Substitutions in a minibinder against ribosomal-protein-alanine N-acetyltransferase

A tryptophan in a loop marked the site on the target, ribosomal-protein-alanine N-acetyltransferase from Pseudomonadota. Around it lay aliphatic side chains and a number of acidic ones.

Target sequence: MILETERLSLRPLAARDAERLFPLLNDPEVMAHWDVPEIDDPDLVRVIVEGQVAEADAGKAMHWTIHTLAGDEFLGACDLSEIDRWHKRAEIGFMLGRGAWGQGYALEAMRSVVGYAATLGLRRLSARTHLGNLRSDALLEKLGFEEEGLLRGHVLRDGEHRDCRLFGLLL

Starting binder, 67 residues: QSFSSRRLSGMGLRMLIYAYRFLQRRKRQRARDGDDDEEEEEEDERVMALVKEFLAQYDENYEDYLQ

This is the structural model for those sequences.
Amino acid sequence: MILETERLSLRPLAARDAERLFPLLNDPEVMAHWDVPEIDDPDLVRVIVEGQVAEADAGKAMHWTIHTLAGDEFLGACDLSEIDRWHKRAEIGFMLGRGAWGQGYALEAMRSVVGYAATLGLRRLSARTHLGNLRSDALLEKLGFEEEGLLRGHVLRDGEHRDCRLFGLLL
Amino acid sequence: QSFSSRRLSGMGLRMLIYAYRFLQRRKRQRARDGDDDEEEEEEDERVMALVKEFLAQYDENYEDYLQ
């Protein structure tokens, strides 16, 4: 399902998009608040993307690449994951390349994804941020998410346990 | 609004677990079809080893994720 906004086209992820995504997954600033560090092996990124496509084919997730309508510029990716059709819930996520930051693209894309999730009959979305990622927290609040808790020591990265904030949105 | 971020414990961990599971499914499919693609199998094994290496940074009991 292609989603369109004022400035963006969100297109279903395809295996060939691994080449576009590698520079993002290889960037330590993009990956600073991810549970894993940046990925240096393009073959691992290719397999990650192939796995995401397979999950989407199985109905367990939906993954999009994000492009500008003007000029067809690749900006990043976003998703609905852990789709549970019985409990009618899913988790959201996104990433943008550094050149796309600061222009309201993440909020615009994710409003479209939240709206689409409602059309699927989902009743709840969840999201999790690393403690200290104030911009992602603010984005979630603008989307209508509310903080539901602190997940102490939730992530181990670089020998260091990191706390996360859990957010929820009722649709 | 300028944000880059992701959230991720599920996303980071899930993408590695799902990559590993995808490779396991592909291995089983090659066996079922009688497909003898040694180059693909060798590359898949290398990538599976990389996934295990990354997962070890999460949890010393990382193999529980690969069941």

All structures were computed, and each substitution's effect was inferred from the predicted interface rather than measured.

At the start, the binder's first helix lay against target Trp34 and the helical stretch from Leu44 to Glu55, while its second helix met target residues from Pro37 to Val47. Each design was made from the parent sequence, meaning the best one up to that point.

1. What L23Y produced was far weaker predicted binding. Leu23, in the binder's first helix, had rested against target Val47, and with tyrosine the binder could not be placed reliably. The larger ring may not have fitted where a compact aliphatic side chain did.

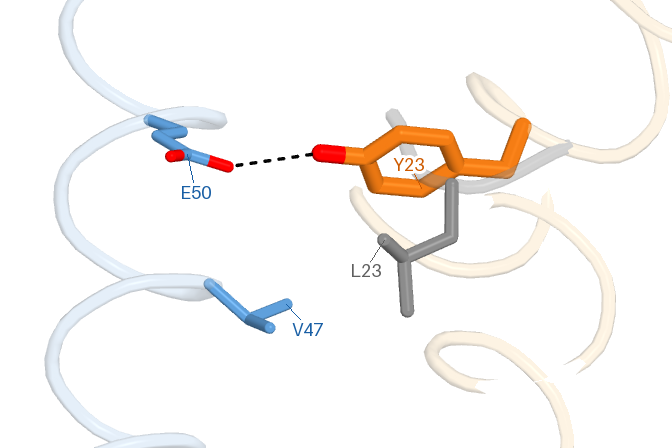
L23Y beside target Val47 and Glu50, with the old side chain gray, the new one orange and target residues blue. Only one of the repeated predictions is pictured each time, with dashes for its possible hydrogen bonds; the description keeps to bonds found in a majority of the models.

2. L8F+Y58L came out likely on par with the parent sequence and was not kept. In the binder's loop, Leu8 had grazed target Arg128, and Phe8 only grazed target Glu91. In the second helix, Leu58 settled against target Val36, replacing the tyrosine's faint contacts with Asp35, Val36 and Leu156. The pose shifted and binder Phe22 left target Ala54, so gains and losses may have cancelled.

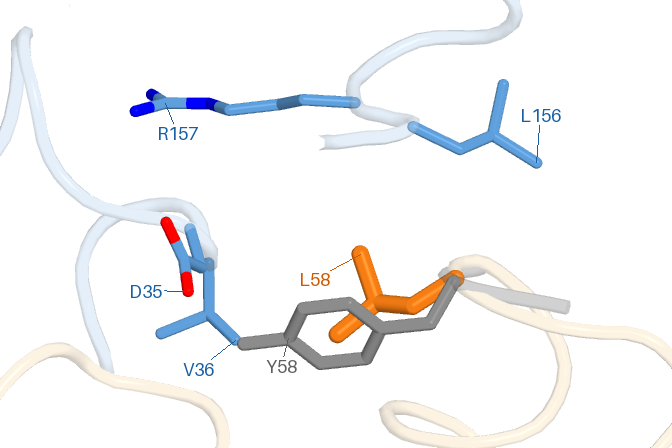
Y58L with target Asp35, Val36, Leu156 and Arg157.

3. When L23K was engineered into the binder, it became a far looser predicted partner. No trustworthy pose emerged. Lysine put a charge where leucine had met the nonpolar target Val47. Together with the tyrosine result, this suggested a position suited to a hydrophobic side chain of moderate size.

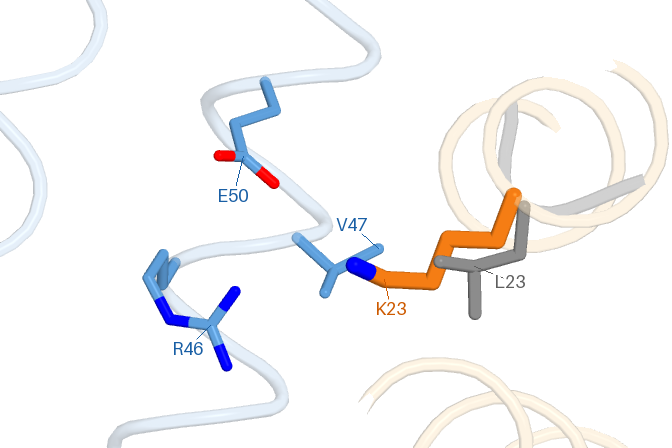
L23K laid onto the parent's pose, near target Arg46, Val47 and Glu50.

4. A19Y+F22R in the binder: likely a far poorer partner than the parent sequence. Binder Ala19 had nestled against target Val47 and Ile48, and binder Phe22 had covered target Glu50, Gly51 and Ala54. The variant had no dependable placement. Crowding by tyrosine and loss of the flat ring over the glycine were both plausible causes, and the pair could not separate them.

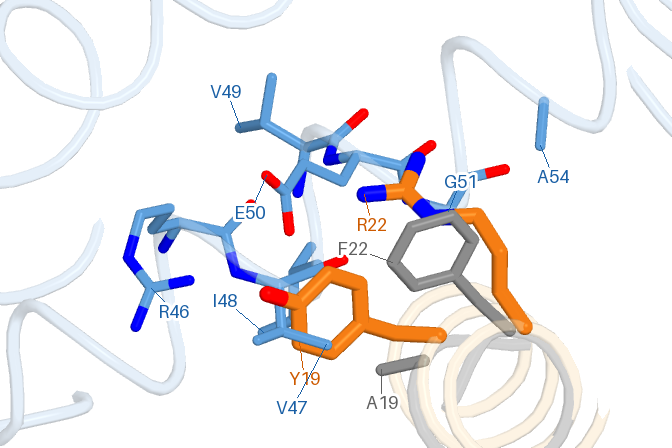
A19Y+F22R laid onto the parent's pose, with target Val47, Ile48, Glu50, Gly51 and Ala54.

5. As I read the prediction, R7G+G10N was a non-event for binding. Binder loop position 7 only skimmed the target, whether arginine or glycine. Binder Asn10 leaned on target Arg128, which the glycine had merely brushed, but binder Phe22 lost target Ala54. The parent stayed unchanged.

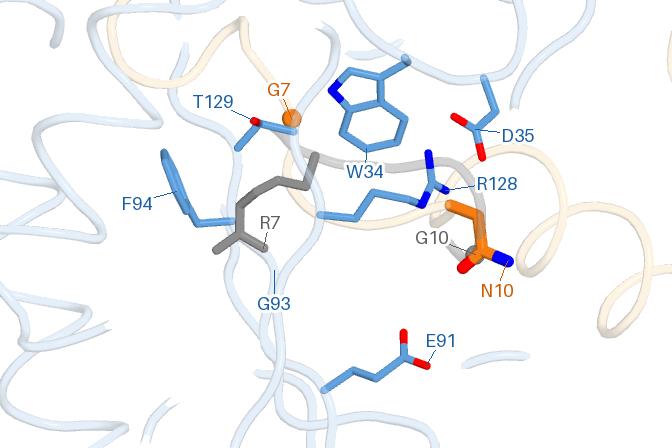
R7G+G10N with target Trp34, Asp35, Phe94, Arg128 and Thr129.

6. Note: S9W was expected to leave the strength of the complex about unchanged. Despite its size, binder Trp9 made only glancing contact with target Asp35 and Arg128, much as serine had. The pose moved and binder Leu8 gained a backbone hydrogen bond to target His154, with no evident benefit. The substitution was not retained.

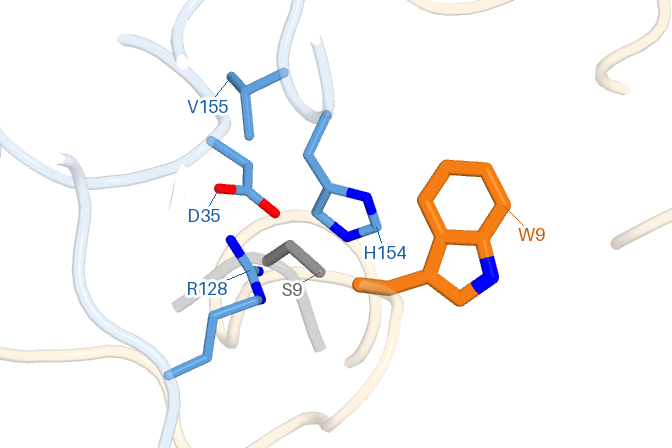
S9W with target Asp35, Arg128, His154 and Val155.

7. What M11P produced was far tighter predicted binding, and it entered the parent sequence. Met11, at the start of the binder's first helix, had touched target Trp34 and Gly93, and proline kept the Trp34 contact. The pose shifted, and binder Gly12 and Leu13 formed backbone hydrogen bonds to target Asp35. Proline suits a helix's first turn, where unpaired backbone amides can bind a carboxylate, so it may have set the helix end against that aspartate. This apparently outweighed a new approach of binder Arg14 to the like-charged target Arg128.

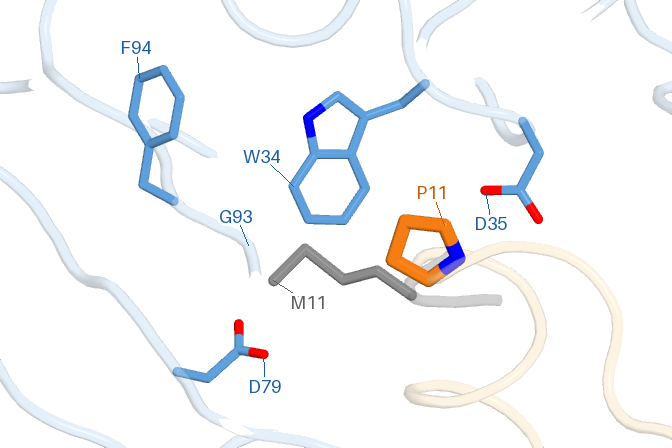
M11P with target Trp34, Asp35, Gly93 and Phe94.

8. L16E came out likely far looser than the parent sequence. Binder Leu16 had lain against target Leu44 and Ile48, and the glutamate variant found no convincing pose. Burying a carboxylate in this hydrophobic patch, on an already acidic surface, was probably too costly.

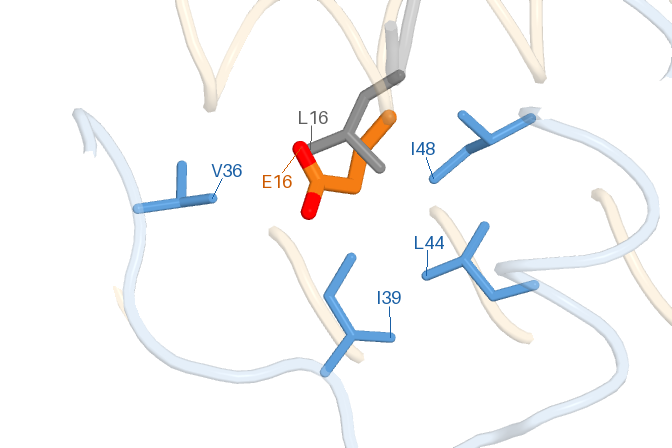
L16E with target Val36, Ile39, Leu44 and Ile48.

9. With Q57L engineered in, the binder was predicted to be an essentially unchanged partner. Gln57, in its second helix, had no lasting target contact, and leucine only just reached target Leu156. Binder Phe54 traded target Val36 for Leu44, while binder Tyr58 picked up Val36. This looked like a reshuffling of contacts, and it was not kept.

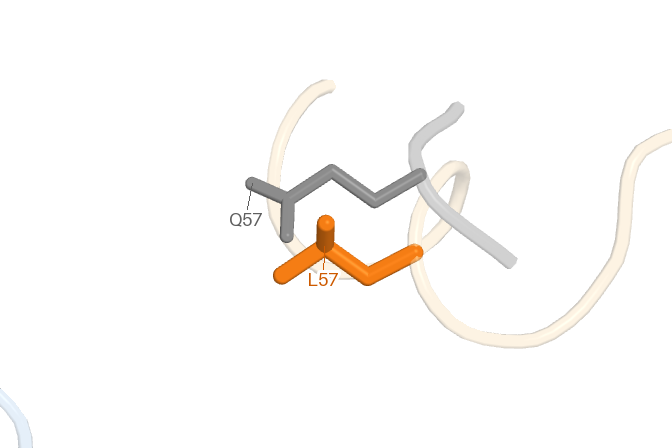
Q57L on the binder, with no target residue close enough to be drawn.

10. E43D in the binder: likely on par with the parent sequence, which stood. Binder Glu43 had formed a salt bridge with target Arg46 while sitting near the like-charged target Asp43. The shorter aspartate engaged neither, so an attraction and a repulsion may have vanished together. Binder Leu50 also gained contact with target Leu44.

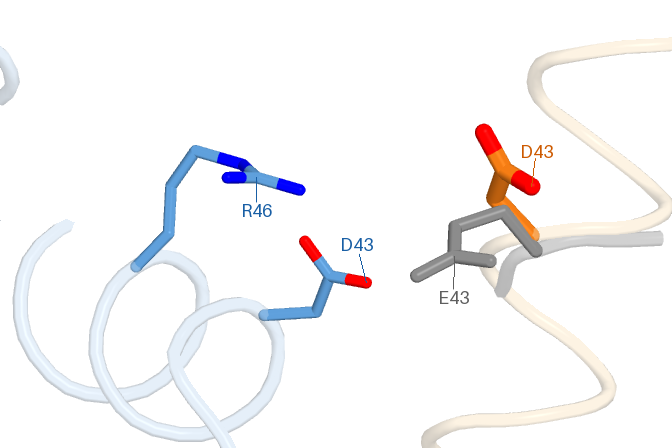
E43D with target Asp43 and Arg46.

11. The way I saw it, F54I was a gain for predicted binding, and it was carried forward. Phe54, in the binder's second helix, had pressed on target Val36 and Pro37, whereas isoleucine only brushed target Leu44. Binder Leu50 gained packing against that leucine, but had done so without benefit in design 10. The contacts therefore did not explain the gain.

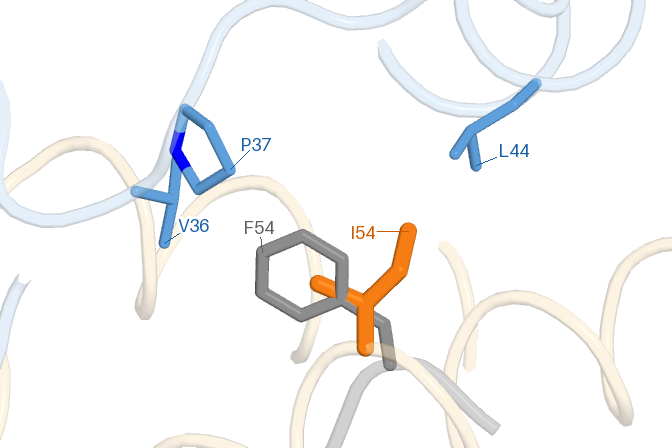
F54I with target Val36, Pro37 and Leu44.

12. Note: P11I+L23I was expected to weaken the complex greatly. Binder Ile23 still met target Val47, and binder Ile11 kept target Trp34 while making its own backbone hydrogen bond to target Asp35. However, the bonds from binder Gly12 and Leu13 to Asp35 disappeared, and binder Arg14 drew away from target Arg128. This reversal of design 7 pointed toward the loss of proline, although a cost from L23I could not be excluded.

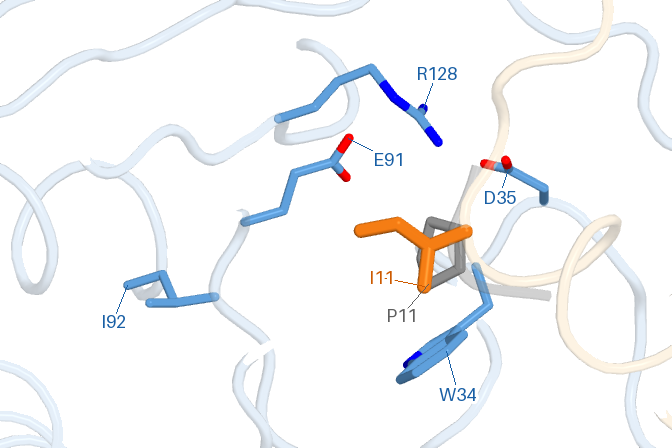
P11I with target Trp34, Asp35, Glu91 and Arg128.

13. What Y18H produced was essentially unaltered predicted binding. Tyr18, in the binder's first helix, had lain against target Glu55 and hydrogen-bonded to target Glu82. Histidine kept the packing and bonded to Glu55 instead. Either polar ring seemed to suit this acidic patch, and tyrosine was retained.

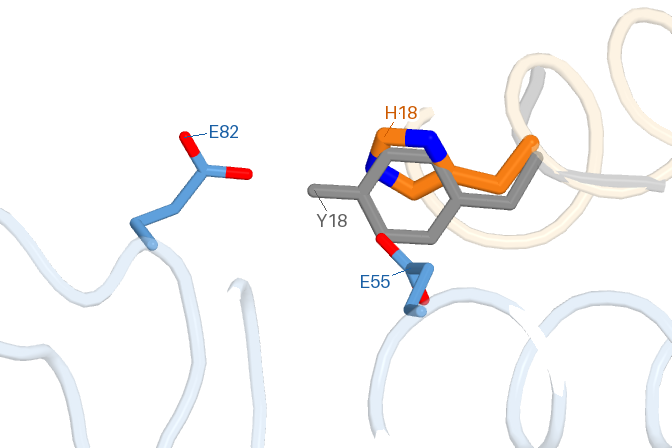
Y18H with target Glu55 and Glu82.

14. R6Q+R26K came out likely level with the parent sequence and was dropped. Binder position 6 had no persistent contact before or after. Binder Arg26 had paired with target Glu50, whereas lysine lost that salt bridge and sat near the like-charged target Arg46. Binder Leu16 gained target Ile48, and binder Phe22 lost target Ala54. The bridge appeared dispensable in this setting.

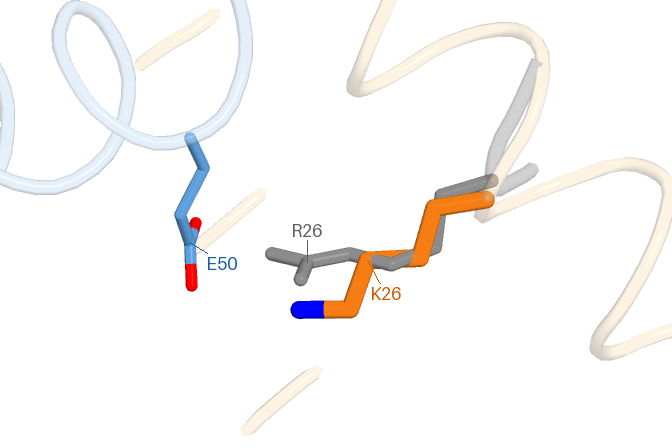
R26K with target Glu50.

15. Once R46L was engineered into the binder, it was a looser partner in the prediction. Arg46, in the binder's second helix, had formed salt bridges with target Asp41 and Asp43, and leucine found nothing to hold. New packing of binder Leu13 against target Asp35 apparently did not make up for the lost charge pairing.

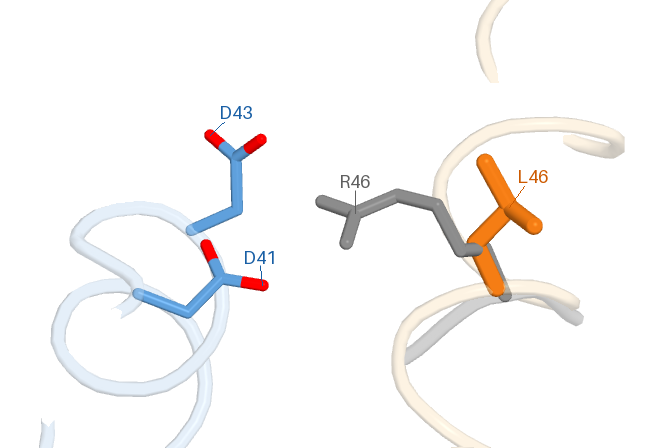
R46L with target Asp41 and Asp43.

16. S9E+Y58L in the binder: likely a better partner than the parent sequence, which it replaced. Binder Ser9 had hardly reached target Arg128, whereas Glu9 made a backbone hydrogen bond to it, with no salt bridge seen. Binder Leu8 gained backbone hydrogen bonds to target Arg128 and His154 and rested against the histidine. Binder position 58 moved from target Pro37 and Leu156 to Val36. Firmer anchoring of the loop was a plausible reason, but neither substitution was tried alone, and Y58L had a different companion and parent in design 2.

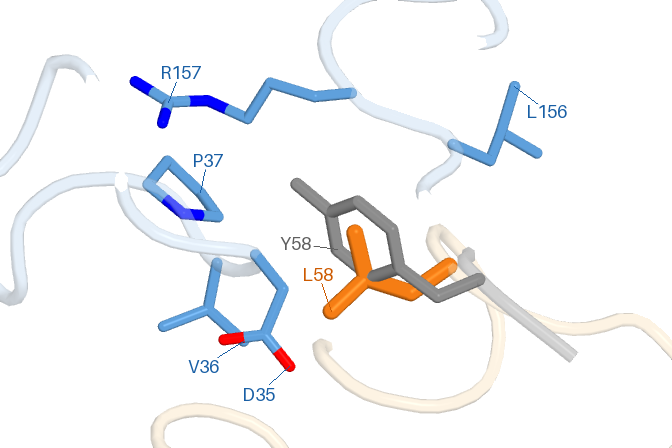
Y58L with target Val36, Pro37 and Leu156.

17. To my reading, E43L+Q67D was a non-event for modelled binding. Binder Glu43 no longer had a stable contact in this parent. Leucine there lay against target Asp43, a charged partner that probably offered it little. Binder position 67 stayed clear of the target before and after, and neither substitution was kept.

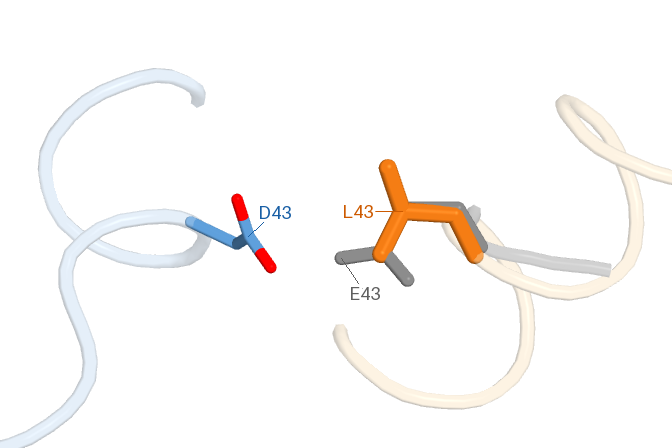
E43L with target Asp43.

The best overall was design 16, carrying S9E+M11P+F54I+Y58L. It was predicted to bind far better than the start, with a confidently modelled interface.

Final sequence: QSFSSRRLEGPGLRMLIYAYRFLQRRKRQRARDGDDDEEEEEEDERVMALVKEILAQLDENYEDYLQ

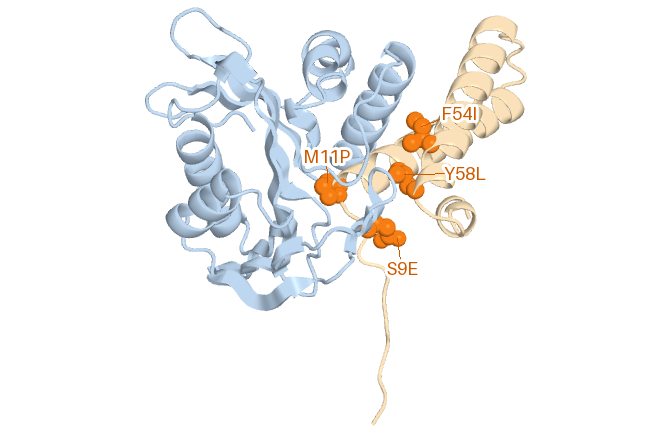
The whole final complex, with the target pale blue, the binder pale orange and the side chains that differ from the start as orange spheres.

The predictions favored a binder whose first helix began with Pro11 against target Trp34, with the backbone of binder Gly10, Gly12 and Leu13 bonded to target Asp35. Just before that, binder Leu8 and Glu9 tied the loop to target Arg128 through backbone hydrogen bonds, and Leu8 also held target His154.

Along the first helix, the favored face was nonpolar: binder Met15 on target Leu25, Trp34 and Ile48, Leu16 on target Val36 and Leu44, a small Ala19 on target Val47 and Ile48, Phe22 over target Gly51, and Leu23 on target Val47. Polar groups met the surrounding acids, with binder Arg14 at target Glu82 and Glu91, and tyrosine or histidine at binder position 18 beside target Glu55. Binder Arg14 and Met15 were never varied, so their roles rested on contacts alone.

On the second helix, the predictions favored arginine at 46 facing target Asp41 and Asp43, and isoleucine over phenylalanine at 54. Aliphatic side chains at binder positions 47, 50 and 58 completed the packing around target Leu44 and Val36.

They disfavored glutamate at binder position 16, lysine or tyrosine at 23, leucine at 46, and the pairs A19Y+F22R and P11I+L23I. Designs with substitutions at binder positions 6, 7, 26, 43, 57 and 67 made little predicted difference.